# Mutations in a minibinder against a RelE/ParE family toxin

The starting design was a 64-residue minibinder that lay with its first helix along the target, a bacterial RelE/ParE family toxin from a type II toxin-antitoxin system.

Target sequence: MKKLCTKWFKKWAEKALIKRSHLIEAIDNIEKGLSVADLGNNLFKIRVKRSGQGKRSGFRTIVAYRKEDRAIFLYGFGKNEKSNIEKAELHYLKKLGNDLLAIDVQQLEGFLEKQILFDLEVLK

Starting binder sequence: MKEKYLSIVRLLQILIQALDVAEYLLEGTEIGAIVKKIKKIAIELEKIVSKMYEEEEKKEAEKQ

Predicted complex (target, then binder):
Amino acid sequence: MKKLCTKWFKKWAEKALIKRSHLIEAIDNIEKGLSVADLGNNLFKIRVKRSGQGKRSGFRTIVAYRKEDRAIFLYGFGKNEKSNIEKAELHYLKKLGNDLLAIDVQQLEGFLEKQILFDLEVLK
Amino acid sequence: MKEKYLSIVRLLQILIQALDVAEYLLEGTEIGAIVKKIKKIAIELEKIVSKMYEEEEKKEAEKQ
């Protein structure tokens, strides 16, 4: 199972000070059905913990997930954003997610090399 | 007006990710070079609209 994110998501998560371990834990929660909303077309809205214990609400993120293959973080909601994802926004996230789930292993290696995708379990 | 700016920002952020993918797949081609230019424009537009959204957030917060 590859645990991945896009370049845009990586930059967003760094600004939000989200630890990689919390991103990985959130993916594992998809398997357990915890804090997960199924959006259809292999997309899930999942919560990622904030650092520290003083704040209970987590960040909401959109993940493209295919069991035993790969999970890809595509989008995240800012610290003070309360608006849910709109239908048009979700439509295009589904298209992006489907494309990234459809690439083969050779293409995936190229995406990692060119830093279009990032492996969350590889320290860099 | 705030909601419109937020939606545009989100759509641009999604578009930029799709353009990253397209740029890689078309690397070394004339179309890929055009995609790269489009991506740079989309990034700049996202910055401009994000600023508009933030200004509307500030106006709304000041009225509370």

All structures and binding changes described here came from computational predictions, and none was measured.

Early in the helix, binder S7, R10 and L11 gathered around target E89. Binder Q13, I14 and Q17 crossed a surface that included target W8, Y75, Y92, L93 and L96. Farther along, binder V21, Y24 and L25 rested on target F111, while binder D20 and E27 formed salt bridges with target K7 and K114, respectively. Each variant was built from the best design so far and compared with it.

## I14R, V21A and Y24F

Following I14R, V21A and Y24F, the complex was predicted to be far less stable. No reliable pose emerged, so new contacts could not be assessed. Placing charged arginine where binder I14 had packed against target Y92 and L93 was a plausible cause, although the mutations were not separated here.

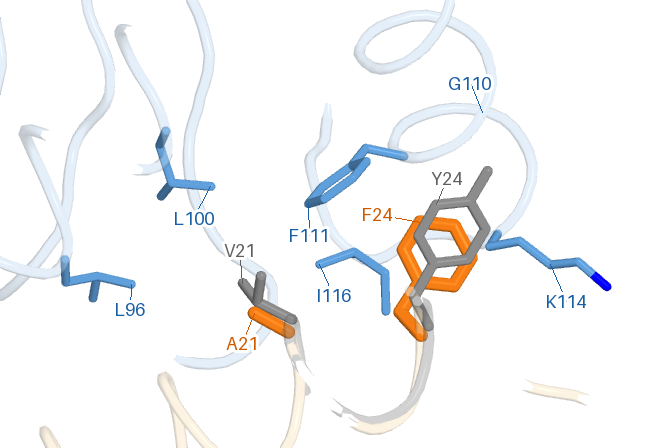
Y24F and V21A laid onto the earlier pose near target F111, K114 and I116, with old side chains in gray, new ones in orange and target residues in blue. In every panel, a dashed line is a polar contact in that particular model; only those that persist from model to model count as bonds in the text.

## L11A

Here L11A lowered predicted binding. Binder L11 had packed against target E89, whereas alanine made no lasting contact with the target. The methyl group was probably too short to cover this surface.

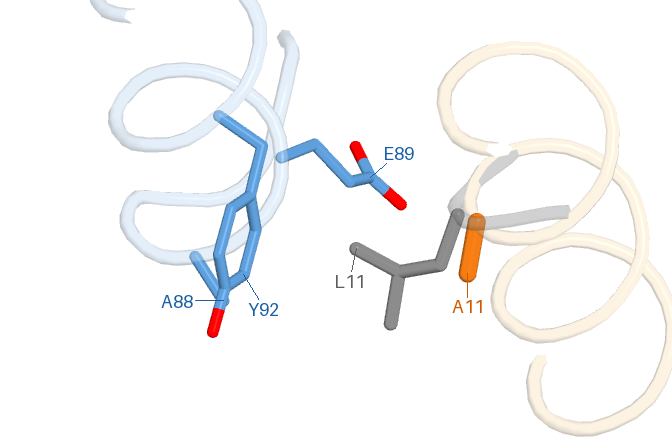
L11A beside target A88, E89 and Y92.

## R10W

The R10W mutation severely compromised predicted affinity, and the binder could not be placed with confidence. Binder R10 had packed on target Y75, formed salt bridges with target E81 and E89, and hydrogen-bonded to the backbone of target S83 and N84. A bulky, neutral indole presumably could not replace that polar network.

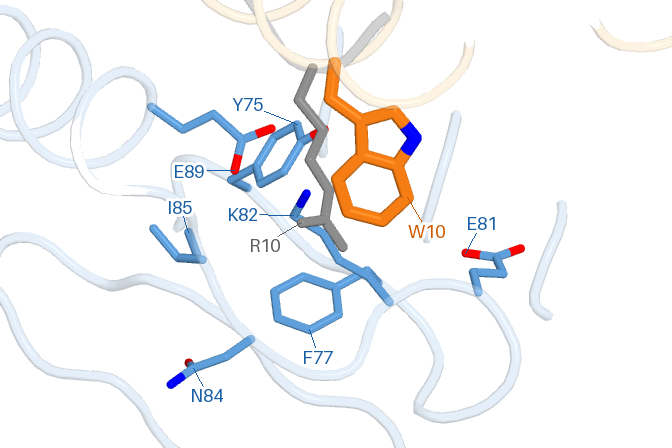
R10W among target Y75, E81, N84 and E89.

## V21A

Under V21A, predicted affinity held about steady, and the mutation was not kept. Alanine packed on target F111 as valine had, suggesting that a small nonpolar side chain sufficed. V21A alone was therefore unlikely to explain the first variant's decline.

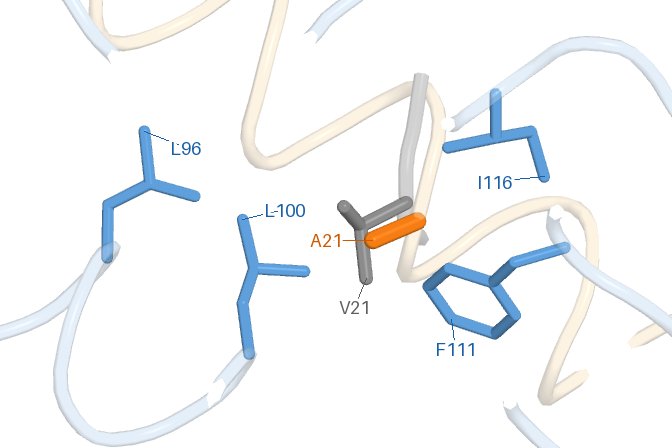
V21A near target L96, L100, F111 and I116.

## L11E, Q13S and Y24H

Together, L11E, Q13S and Y24H rendered the binder much less sticky toward the target in the model. Binder E11 put a negative charge beside target E89, and binder S13 lost the hydrogen bond that glutamine had made to target Y75. Binder H24 retained tyrosine's packing partners. Repulsion and the missing bond may both have contributed.

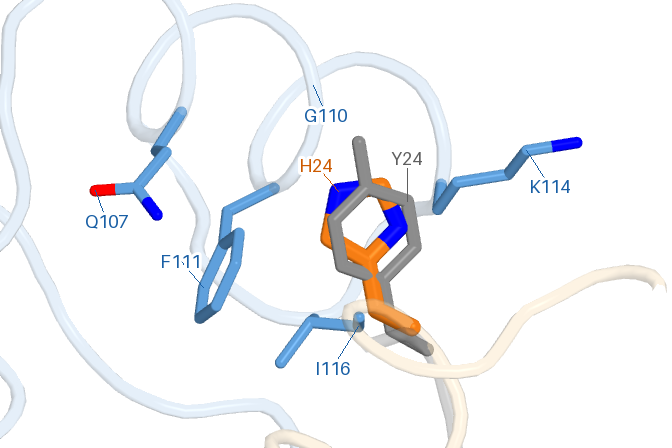
Y24H against target G110, F111, K114 and I116.

## R10F

With R10F included, the binder was expected to underperform the best design so far by a wide margin. Phenylalanine packed against target Y75, F77, K82 and E89 but made none of arginine's salt bridges or hydrogen bonds. Together with the tryptophan result, this suggested that aromatic bulk was a poor substitute for polar bonding here.

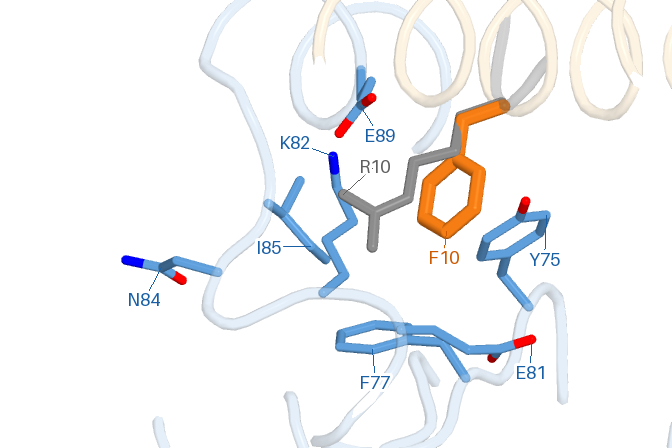
R10F among target Y75, F77, K82 and E89.

## L6I, Q17L and D20Y

Following L6I, Q17L and D20Y, the modelled complex was much less stable. Binder I6 gained packing on target K82, but binder L17 lacked glutamine's hydrogen bonds to target T6 and the L74 backbone, and binder Y20 gave up the salt bridge to target K7. Binder R10 also exchanged backbone partners. The lost polar bonds probably outweighed the new packing, though no single mutation could be blamed.

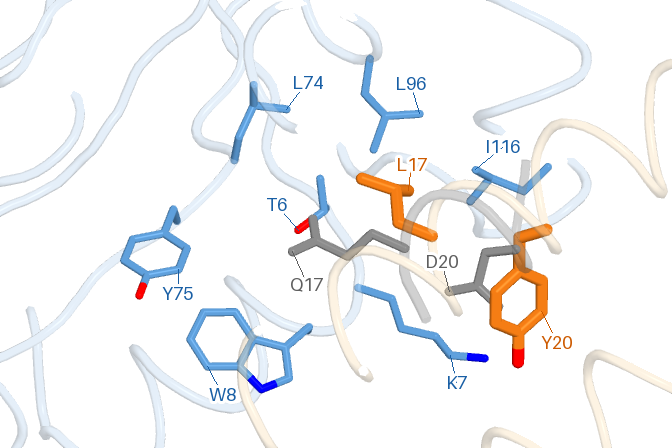
Q17L and D20Y near target T6, K7, L74 and I116.

## R10K, Q13R and I14S

Here R10K, Q13R and I14S sharply lowered predicted binding and left the pose uncertain. Lysine kept the charge of binder R10 but offered fewer hydrogen-bonding options, arginine added length and charge where binder Q13 had met target W8 and Y75, and serine removed the nonpolar bulk of binder I14. Any of these could have mattered.

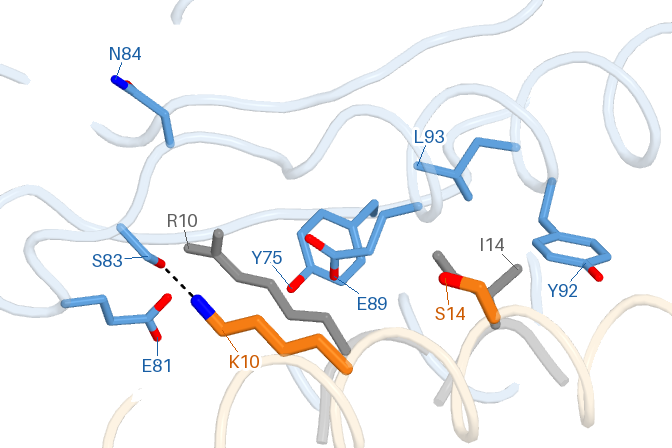
R10K and I14S near target Y75, E81, E89 and L93.

## R10S

The R10S mutation compromised predicted affinity, though less severely than the aromatic substitutions. Binder S10 lost arginine's salt bridges but hydrogen-bonded to target Y75, K82 and E89. A small polar residue apparently recovered part of what arginine had supplied at this acidic site.

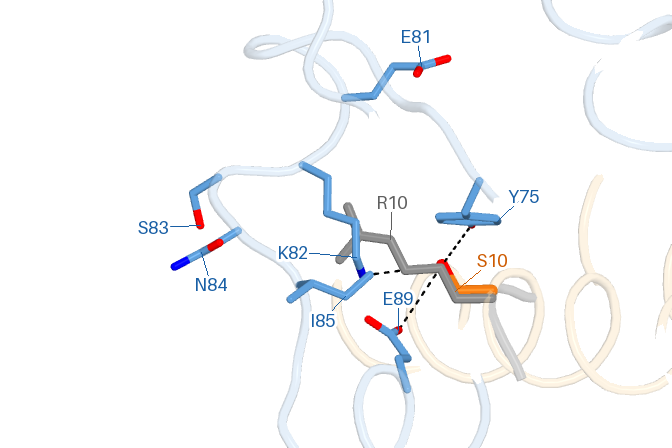
R10S among target Y75, K82 and E89.

## L25F

Under L25F, predicted affinity for the target went up. Near the end of the first helix, binder L25 had packed only on target F111, while phenylalanine also reached target Q107. The broader ring probably covered this patch better, and the gain came despite loss of the salt bridge between binder D20 and target K7. This variant became the best design so far, and L25F was carried forward.

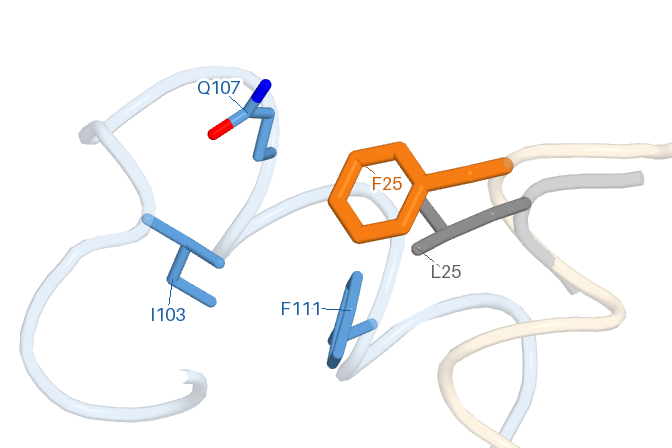
L25F beside target I103, Q107 and F111.

## I14T

I14T rendered the binder far less sticky toward the target in the prediction. Threonine still touched target Y92 and L93, and traded contact with target E89 for Y75. The partners alone did not explain so large a drop, but a shorter side chain bearing a hydroxyl probably suited this largely nonpolar site poorly.

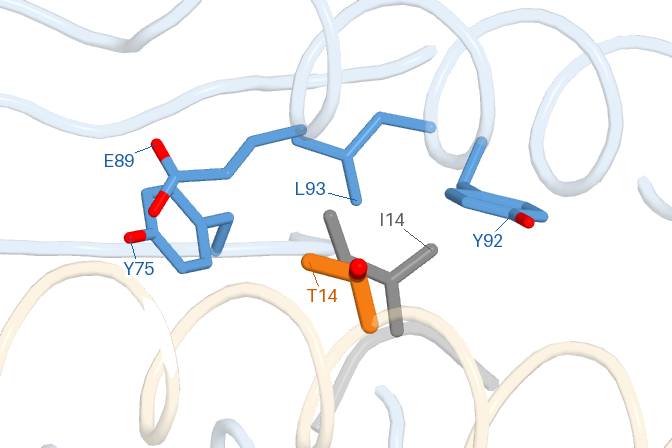
I14T among target Y75, E89, Y92 and L93.

## E27K

With E27K included, the binder was predicted to track the best design so far closely, and the mutation was not retained. In the loop after the first helix, a salt bridge to target K114 gave way to neighboring positive charges. This peripheral pairing apparently contributed little, perhaps because water screened it.

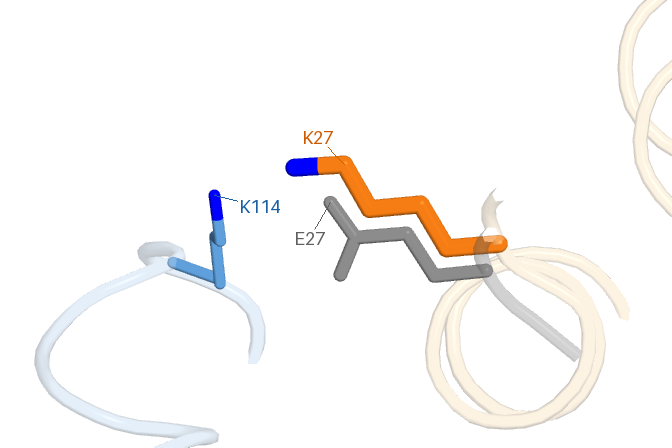
E27K beside target K114.

## Y24S

Following Y24S, the computed complex was less stable. Binder Y24 had spread across target G110, F111, K114 and I116, whereas serine reached only F111. Binder F25 also lost contact with target Q107. The large ring therefore seemed to provide useful coverage and may have steadied its neighbor.

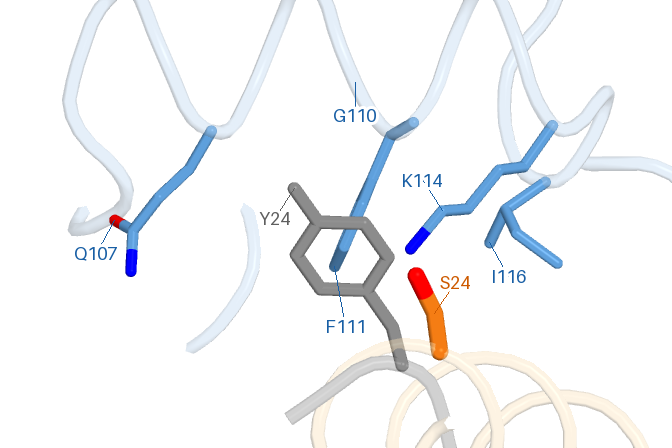
Y24S near target G110, F111, K114 and I116.

## L11K, I14H and V21I

Here L11K, I14H and V21I greatly lowered predicted binding. Binder K11 lost leucine's packing on target A88 and E89 and only grazed target E86, despite the acidic surroundings. Binder H14 introduced a polar ring beside target Y92 and L93 and hydrogen-bonded to target E89, while binder I21 no longer packed on target F111. The individual contributions were unresolved.

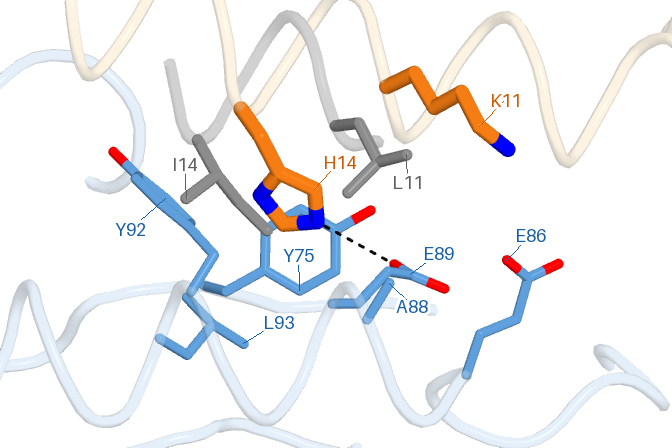
I14H and L11K near target E86, E89, Y92 and L93.

## V21S

The V21S mutation compromised predicted affinity. Serine still touched target F111, but farther along the helix binder R10 lost its salt bridge to target E89 and its hydrogen bond to the target N84 backbone. Because alanine had been tolerated in the starting design, polarity was a likelier cause than small size.

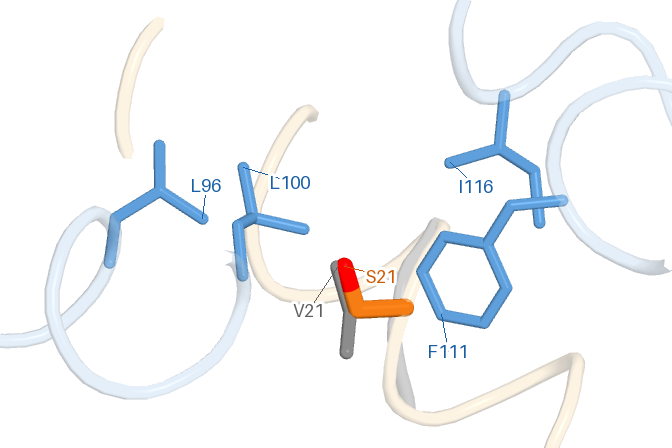
V21S near target L96, L100, F111 and I116.

## I14H

Under I14H alone, predicted affinity went down steeply. Histidine hydrogen-bonded to target E89 and touched target Y75 but lost isoleucine's packing on target Y92. Binder S7 and L11 also lost their contacts with target E89. As with threonine, polarity seemed unwelcome here, and this mutation could have accounted for much of the decline seen with L11K, I14H and V21I together.

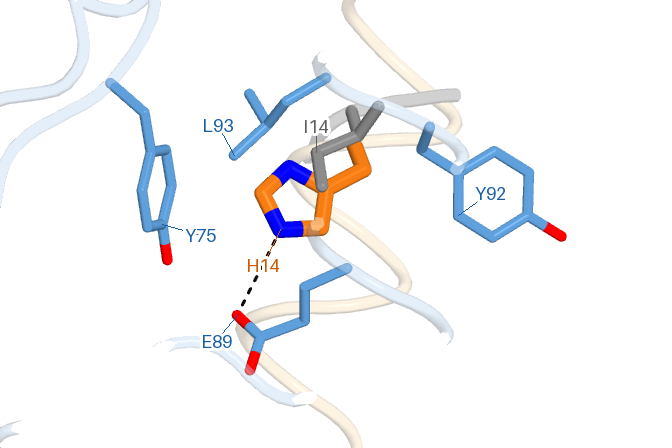
I14H among target Y75, E89, Y92 and L93.

## L15R, A18G and D20E

In combination, L15R, A18G and D20E rendered the binder stickier toward the target in the model. Binder L15 had made no lasting target contact, whereas arginine packed on target Y92 and hydrogen-bonded to it. Binder D20 had only brushed target K7 and I116, while the longer glutamate formed a salt bridge with the former and packed on the latter. Binder G18, like alanine, just skimmed target L96.

The added reach at binder positions 15 and 20 plausibly outweighed loss of the salt bridge between binder R10 and target E81, but no mutation was tested alone. All three were carried forward in the new best design so far.

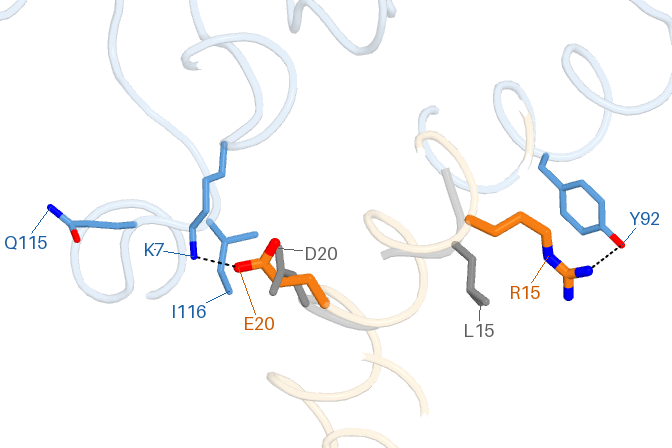
D20E and L15R near target K7, Y92 and I116.

## G18L, F25Q and G28N

With G18L, F25Q and G28N included, the binder was expected to fall far short of the best design so far, and no dependable pose was obtained. Leucine may have crowded target L96, and glutamine removed the ring that had covered target Q107 and F111. Binder G28, in the loop, had made no sustained target contact. The cause remained uncertain.

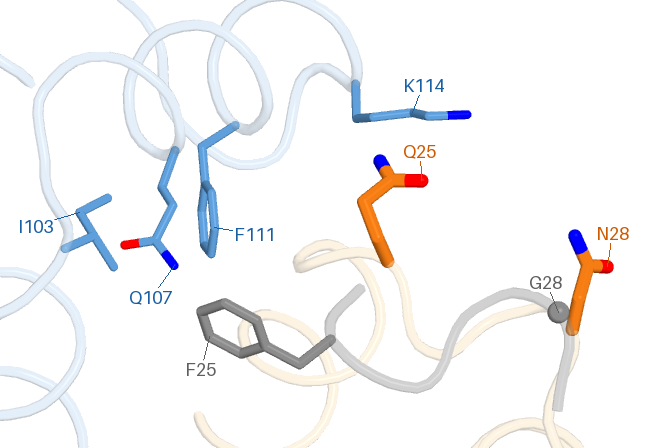
F25Q and G28N laid onto the earlier pose near target Q107, F111 and K114.

## The final design and the target's preferences

The best design overall carried L15R, A18G, D20E and L25F. It was predicted to bind better than the starting design, with a confidently modelled interface.

Final binder sequence: MKEKYLSIVRLLQIRIQGLEVAEYFLEGTEIGAIVKKIKKIAIELEKIVSKMYEEEEKKEAEKQ

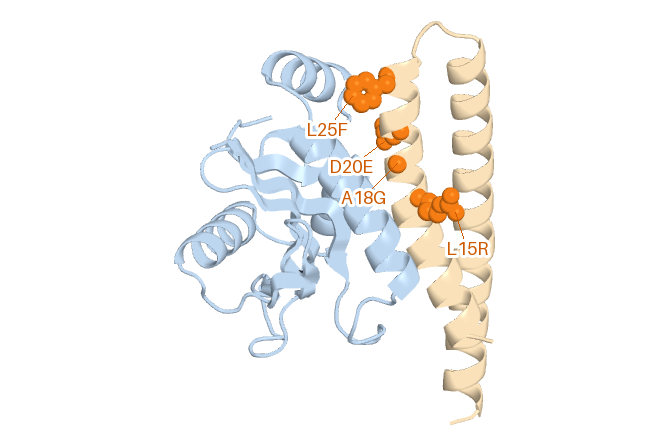
The whole final complex, with the target in pale blue, the binder in pale orange and side chains that differ from the start as orange spheres.

The predictions favored a helix anchored by binder positions 10 and 14. Position 10 preferred arginine, which paired with target E89 and bonded to the nearby loop backbone. Position 14 preferred nonpolar isoleucine against target Y92 and L93, and leucine at position 11 outperformed alanine. Around target F111, the predictions favored aromatic rings at binder positions 24 and 25 and a small nonpolar residue at 21.

Other preferences rested on combined mutations and were less certain. These were glutamines at binder positions 13 and 17 for hydrogen bonds to target Y75, T6 and the L74 backbone, arginine at 15 against target Y92, a small residue at 18, and glutamate at 20 reaching target K7. Reversing the charge at binder position 27 mattered little.

The predictions argued against replacing binder R10, especially with an aromatic residue, against polar side chains at binder positions 14 and 21, and against sharply shortening those at 11 and 24.